# Side-chain replacements in a nanobody designed against a Streptomyces helix-turn-helix regulator

The target was a helix-turn-helix transcriptional regulator from Streptomyces.

Target sequence: MAVAVSGPESGEEPIGGCAPSLTAPLAERDRVERIARVLKAVADPTRLQLLYLIQTAPGGEACVCNLTEKLGLRQPTVSHHLKTMATAGLLAREKRGTWVWYSVDRDGMRAVRDILRSPVGALI

Starting nanobody, numbered sequentially along the chain: EVQLLESGGGEVQPGGSLRLSCAASGFTFSSYVMSWYRQAPGKQREWVSTILKVGLDTYAESVKGRFTISRDNAKNTLYLQMSSLRAEDTAVYYCARKKPNSRSSGEEAMDVWGQGTLVTVKP

Computed backbone of the complex, before any changes:
Amino acid sequence: MAVAVSGPESGEEPIGGCAPSLTAPLAERDRVERIARVLKAVADPTRLQLLYLIQTAPGGEACVCNLTEKLGLRQPTVSHHLKTMATAGLLAREKRGTWVWYSVDRDGMRAVRDILRSPVGALI
Amino acid sequence: EVQLLESGGGEVQPGGSLRLSCAASGFTFSSYVMSWYRQAPGKQREWVSTILKVGLDTYAESVKGRFTISRDNAKNTLYLQMSSLRAEDTAVYYCARKKPNSRSSGEEAMDVWGQGTLVTVKP
């Protein structure tokens, strides 16, 4: 005697219409943390202003001195913001004499664009 | 002396898999953006994949979903896991280190290259 197909009859229904409809595997935590660090590096009004100024500067690069003058902030404050973005891979840094110059790092910016264009694709 | 040494190449059937390794020495590996390039016979060298210092990865469209770049900073080693290989993936694969402070991407931004490892996907 074949046992009737008894699989679907557990008898319990999800409560409140919150049926488990989420079937995609959860993204790896380490990857999500890396993505979050990069996105946090751009998620600041001052850092967005700095990115804009650097990208629109002649030759796509700007000196710390000009950035501080334009923003009207103290140099240690501007330098901290620039370092935060450079550590995340978003800026390239070059010392020229006594001053440091910054430009947008194309590999870092590509990574940000890929995340924002397809967040699901970036997580997998 | 700064060196990059690739290994893991070989012959494989279409649909097969290979894992390439690149052993780095003579520099602080964790401080550098690293890339894979490849050069098919008679063609220019082309970008395959880049991994940032923080471990975030990017890929050429032709390999996205099939290749995975990774790094082990404790072992000073870069990897390329290749799967679903196709005849057009036949090439010499090169490990490359990005120049410090280069804003560019692409071949001109690299200052150290390995000797390459041959991957042949038999038709």

All structures and binding effects described here were predicted by computation, and none was measured experimentally.

1. The replacement N101Y, in CDR3, gave a far higher predicted affinity than the starting design. The starting nanobody had no reliably modelled binding position. In the variant, Y101 formed a hydrogen bond to target E61 and lay against target strand residues A92, R93, E94, Y102 and S103. Tyrosine combines a broad ring with a polar tip, which probably let it cover the strands while reaching the nearby acidic loop residue. The variant became the reference, meaning the best design so far and the basis for the next trial.

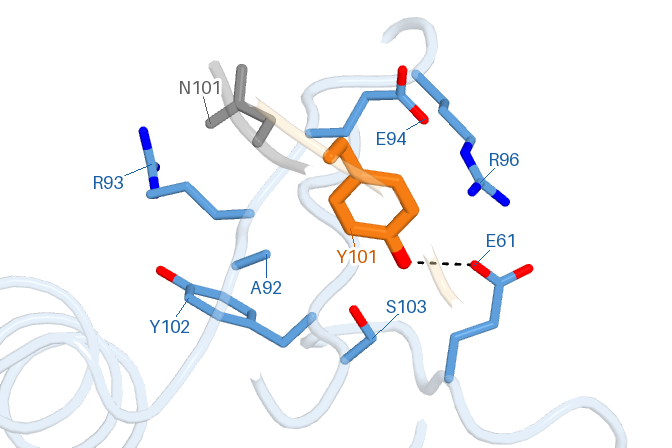
N101Y is shown with target E61, A92, R93, E94, Y102 and S103, with the old side chain in gray, the new one in orange and target residues in blue. Here and below, any dashes link polar atoms that lie close in one sampled model; the text follows the consensus of the predictions, so the two can differ.

2. With R103P, also in CDR3, predicted affinity was far lower than that of the reference. Binder R103 had rested against target E61, formed a salt bridge with it and donated a hydrogen bond to the backbone of target G59. The proline variant could not be placed on the target with confidence. Proline lacks both the charge and the hydrogen-bond donors of arginine, and it restricts the backbone, so lost contacts, an altered loop shape or both may have been responsible. R103 was retained.

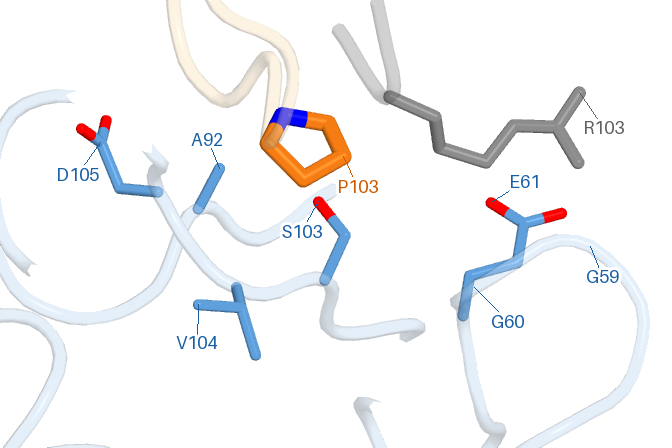
R103P is overlaid on the earlier design's pose, near target G59, G60 and E61.

3. The CDR3 replacement S102T raised predicted affinity. Serine and threonine each only grazed target S103, but the adjacent binder residue Y101 gained a hydrogen bond to that same serine. Threonine branches close to the backbone and allows fewer conformations, so it may have helped indirectly by positioning the tyrosine. T102 was carried forward in the reference.

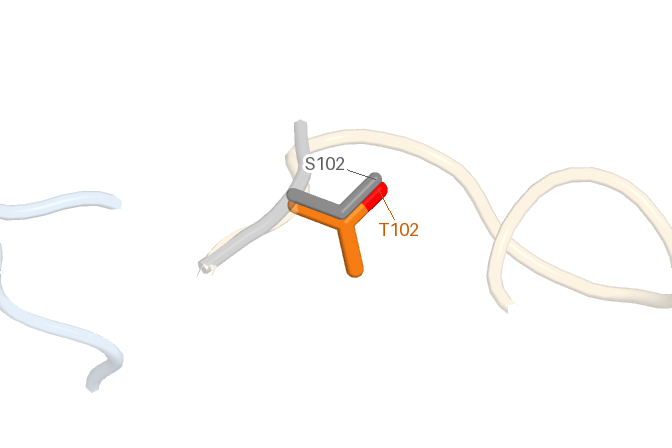
S102T is shown with no target residue close enough to be drawn.

4. Predicted affinity fell far below the reference when Y101A was introduced. Alanine removed the hydrogen bonds to target E61 and S103 along with the ring that had covered the target strands, and no dependable binding arrangement remained. A methyl group was presumably too small to stand in for tyrosine on this surface. The reference kept Y101.

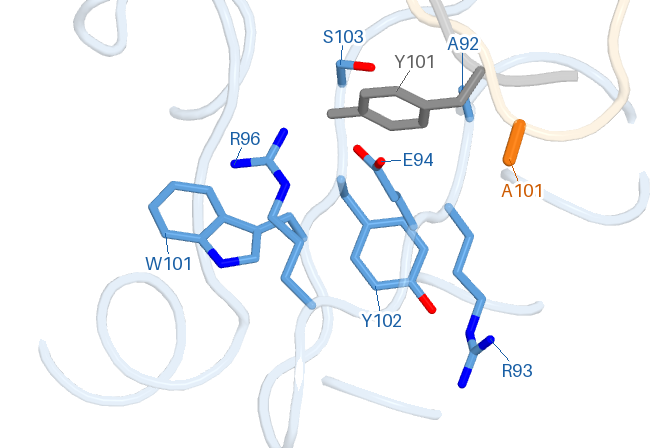
Y101A is shown beside target A92, R93, E94, Y102 and S103.

5. The paired CDR2 replacements G55E/D57E resulted in higher predicted affinity. Binder G55 had made only marginal contact with target R34, whereas E55 packed against it. At binder position 57, glutamate preserved the salt bridge that aspartate had made with target R31. Long acidic side chains plausibly suited these arginines on a helical part of the target, although E55 was not modelled in a salt bridge. In CDR3, T102 also gained a backbone hydrogen bond to target S103. The trial did not separate the effects of the replacements, and both entered the reference.

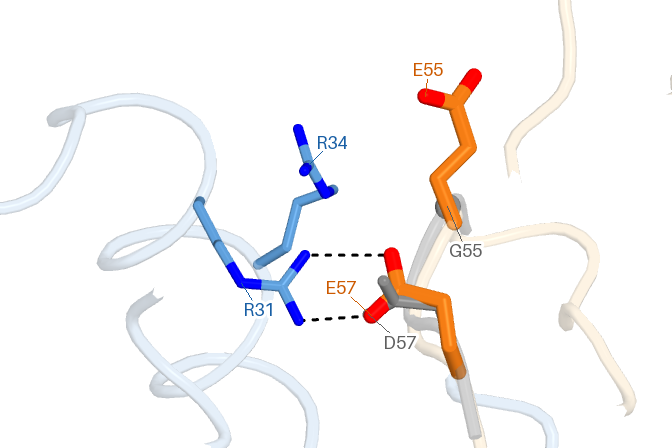
G55E/D57E is shown with target R31 and R34.

6. Y101K left predicted affinity far lower. Where tyrosine had spread across the target strands and hydrogen-bonded to target E61 and S103, lysine merely brushed target R93. The backbone hydrogen bond between binder T102 and target S103 disappeared as well. Although target E61 and E94 offered negative charges nearby, a flexible, positively charged chain apparently could not replace the flat ring and its hydroxyl. The replacement was discarded.

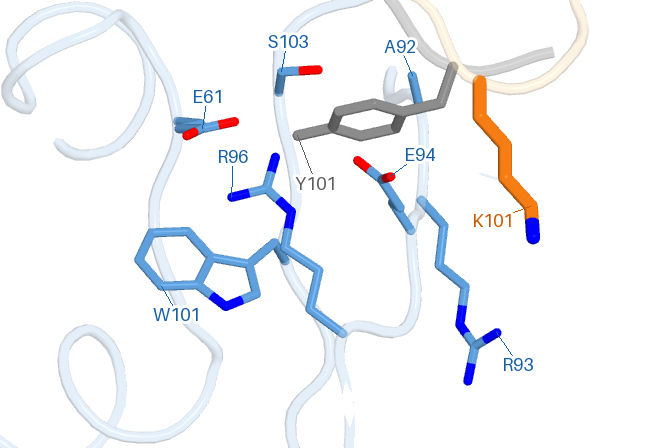
Y101K is shown among target E61, R93, E94, R96 and S103.

7. In CDR2, L52E produced a variant of far lower predicted affinity. Binder L52 had sat against target helix residues D107 and G108, and with glutamate there the model found no convincing placement for the nanobody. The replacement exchanged a nonpolar side chain for a carboxylate next to target D107, so charge repulsion and the cost of burying a charge were likely causes. Acidic residues in CDR2 thus seemed acceptable facing the target's arginines but not facing this patch. L52 stayed in the reference.

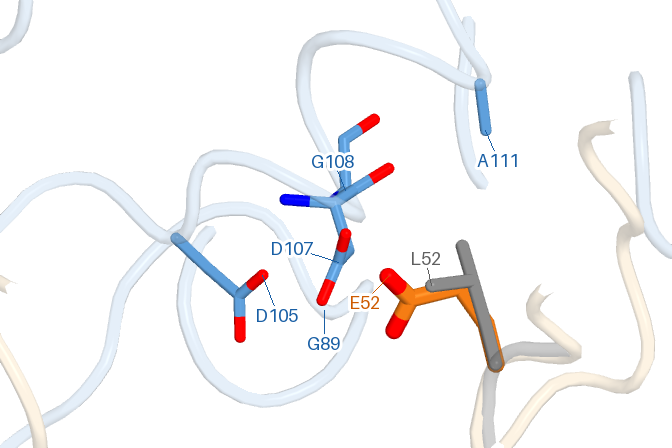
L52E is shown near target D105, D107, G108 and A111.

8. Predicted affinity was lower after the CDR2 replacement V54L. Leucine kept the backbone hydrogen bond that valine had made to target R34 and added packing against target A88. The contacts alone did not explain the decline, though the longer side chain may have fitted less comfortably against the target helices. The reference was unchanged.

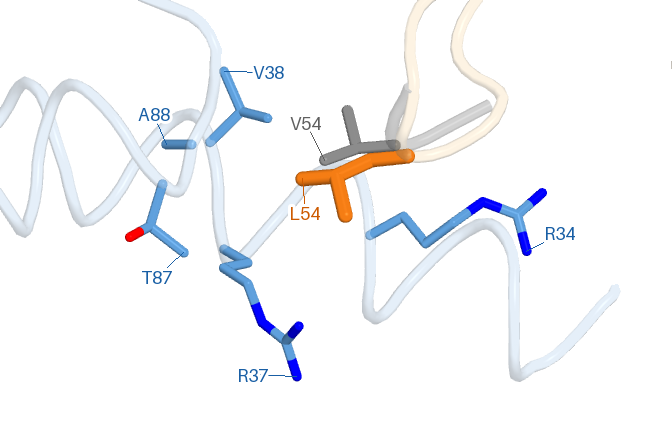
V54L is shown with target R34, R37, V38, T87 and A88.

9. V54W, at the same position, gave a far lower predicted affinity than the reference. Tryptophan retained the backbone hydrogen bond to target R34, contacted target V38 and A88, and formed a hydrogen bond to the A88 backbone. However, binder L56 lost its packing against target R34. Together with the leucine result, this suggested that increasing bulk at position 54 disturbed the seating of CDR2, even as the side chain itself touched more of the target. V54 was kept.

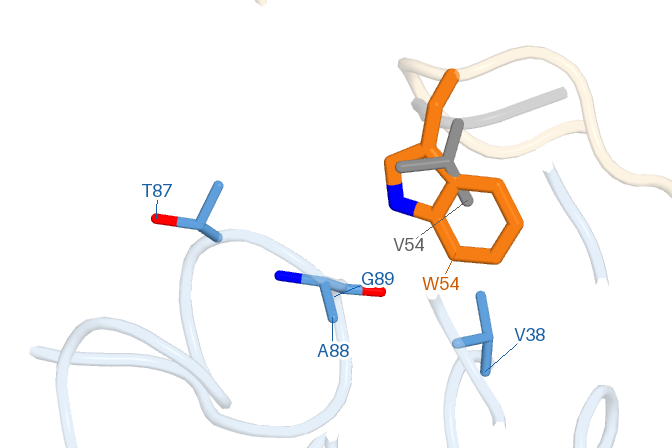
V54W is shown beside target V38, T87, A88 and G89.

10. A large drop in predicted affinity followed K98Y, near the start of CDR3. Binder K98 had formed salt bridges with target D105 and D107 and had also lain against D107. The tyrosine variant had no well-defined position on the target. A neutral aromatic ring could not pair with these aspartates as lysine had, and its bulk may also have been difficult to accommodate. The replacement was not carried forward.

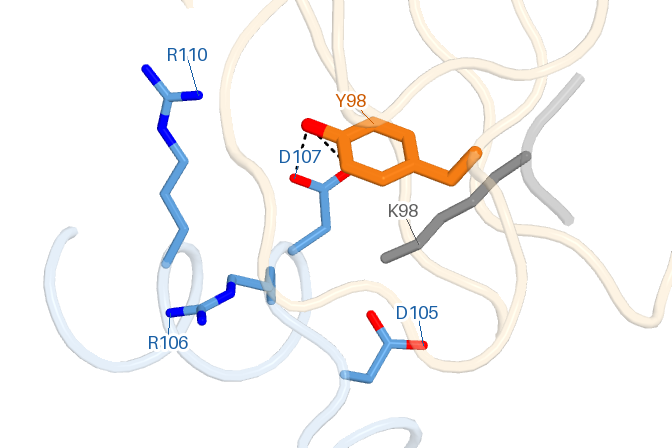
K98Y is shown with target D105, R106, D107 and R110.

11. Y101N restored the starting residue at this position and made predicted affinity far lower. Asparagine packed only against target R93, without tyrosine's hydrogen bonds or its wider coverage of the strands. Binder T102 lost its backbone hydrogen bond to target S103, and binder R103 came close to the similarly charged target R96. New backbone hydrogen bonds, from binder E55 to target R34 and from binder Y59 to target R110, evidently did not compensate. The design therefore still appeared to depend on Y101 despite the other accepted replacements, and the reference stood.

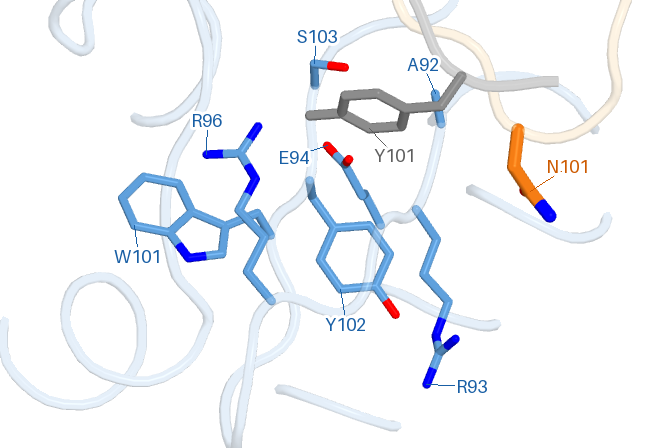
Y101N is shown next to target A92, R93, E94, R96 and S103.

12. Predicted affinity was essentially unchanged by K98R. Arginine maintained the salt bridges to target D105 and D107, though not lysine's packing against D107. Elsewhere, binder E55 and Y59 gained backbone hydrogen bonds to target R34 and R110, respectively. Set against the tyrosine result, this suggested that a positive charge on a long side chain mattered more than the exact shape of the charged group. With no clear advantage for arginine, the reference retained K98.

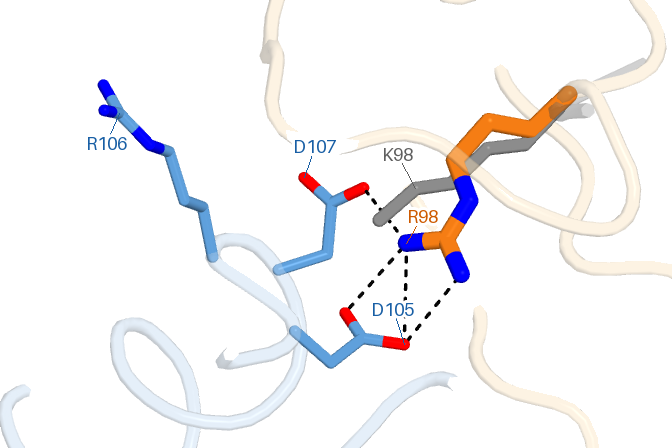
K98R is shown with target D105, R106 and D107.

13. The K98H variant had a far lower predicted affinity. In place of the complex in which lysine bridged target D105 and D107, no reliable binding mode emerged. Histidine is shorter than lysine or arginine and mostly uncharged at neutral pH, so it probably supplied neither the reach nor the charge suited to this acidic patch. The reference again remained as it was.

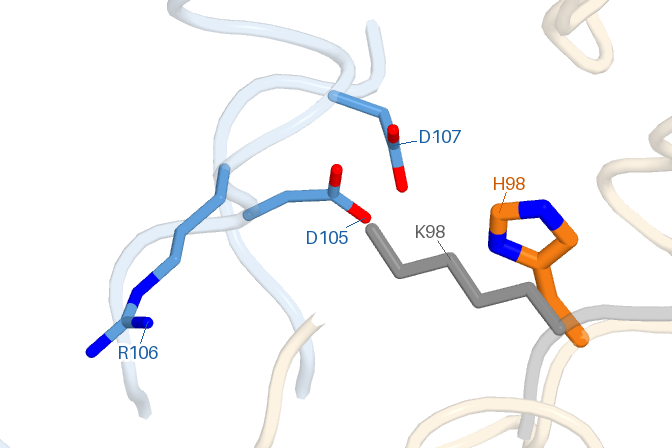
K98H is shown beside target D105, R106 and D107.

14. Introducing L56Q/E57D in CDR2 lowered predicted affinity. Binder L56 had nestled against target R34, I35 and V38, whereas glutamine contacted only V38. D57 kept the salt bridge to target R31. Binder V54 gained contact with target A88 but lost its backbone hydrogen bond to target R34, and binder E55 no longer packed against that arginine. A polar amide may have suited the largely nonpolar helix surface less well than leucine, but the shorter acid at position 57 could also have shifted the loop. Neither replacement was tested alone, and neither was kept.

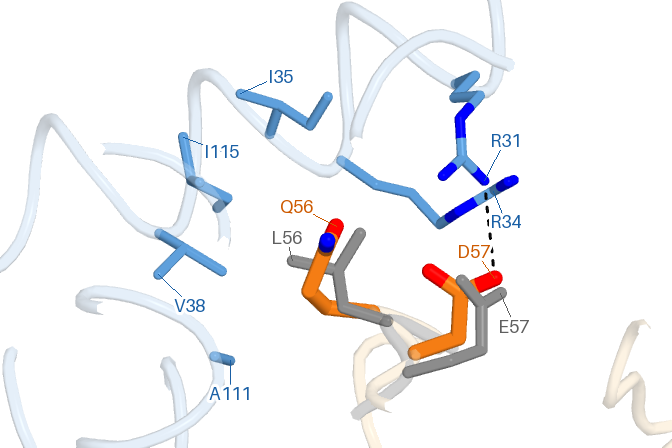
L56Q/E57D is shown with target R31, R34, I35 and V38.

15. For Y101F/T102I, in CDR3, predicted affinity was far lower than for the reference. F101 lacked the hydrogen bonds to target E61 and S103 and packed only against target R93. I102 lost the backbone hydrogen bond to target S103 and made only glancing contact with target A92 and D105. Binder R103 gave up its packing and salt bridge with target E61, instead contacting target S103 and forming a backbone-to-backbone hydrogen bond with target R106. Binder S105 lost contact with R106, while binder Y59 gained a backbone hydrogen bond to target R110. These changes suggested a repositioned CDR3, caused by the missing tyrosine hydroxyl, the bulkier nonpolar isoleucine or both. The pair was discarded.

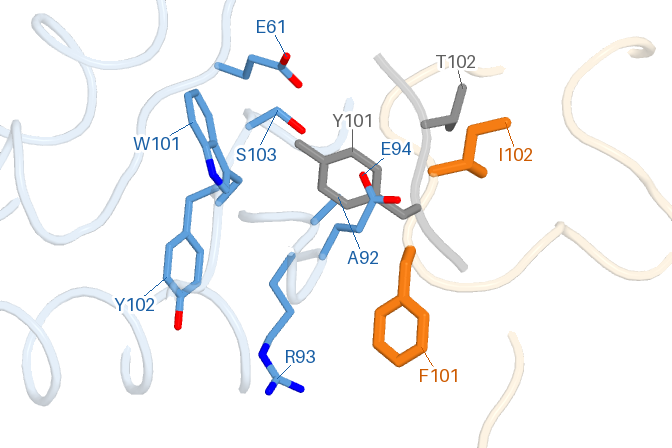
Y101F/T102I is shown among target E61, A92, R93, E94 and S103.

The best design overall was the reference established in trial 5, which carried G55E/D57E/N101Y/S102T. Its predicted affinity was far higher than that of the starting nanobody, and its interface was modelled with moderate confidence.

Final sequence: EVQLLESGGGEVQPGGSLRLSCAASGFTFSSYVMSWYRQAPGKQREWVSTILKVELETYAESVKGRFTISRDNAKNTLYLQMSSLRAEDTAVYYCARKKPYTRSSGEEAMDVWGQGTLVTVKP

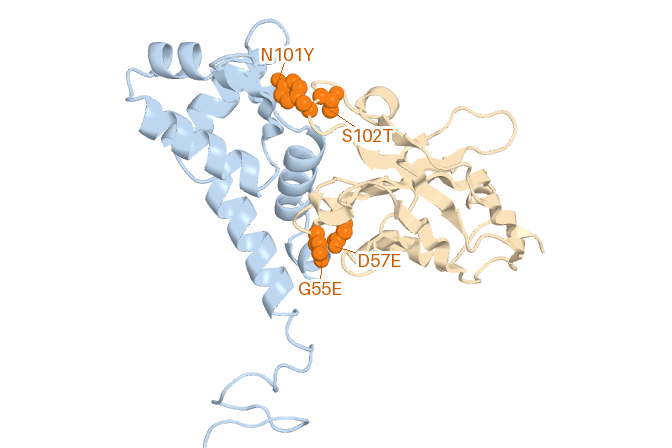
The whole final complex is shown with the target in pale blue, the binder in pale orange and the side chains that differ from the start as orange spheres.

In CDR3, the predictions favored tyrosine at binder position 101, with its ring across the target strands and hydrogen bonds to target E61 and S103. Threonine was preferred over serine beside it at 102. They also favored long, positively charged side chains facing the target's acidic patches: lysine or arginine at 98 for target D105 and D107, and arginine at 103 for the target loop from G59 to E61.

In CDR2, the predictions favored leucine at 52 against target D107 and G108, and a compact valine at 54. The preferred combination also had leucine at 56 against target R34, I35 and V38, with glutamates at 55 and 57 facing target R34 and R31, although these binder positions were changed only in pairs. Binder W47, T50, T58 and S105 added packing along the target helix from R106 to A111, and framework K64 lay near the like charge of target R117, but none of these was varied.

The predictions disfavored alanine, lysine or asparagine at binder position 101, the F101/I102 combination, proline at 103, loss of the positive charge at 98, an acid at 52, extra bulk at 54 and the Q56/D57 combination. Additional contacts did not by themselves bring higher predicted affinity, which appeared to depend on matching each side chain's size and charge to the surface it faced.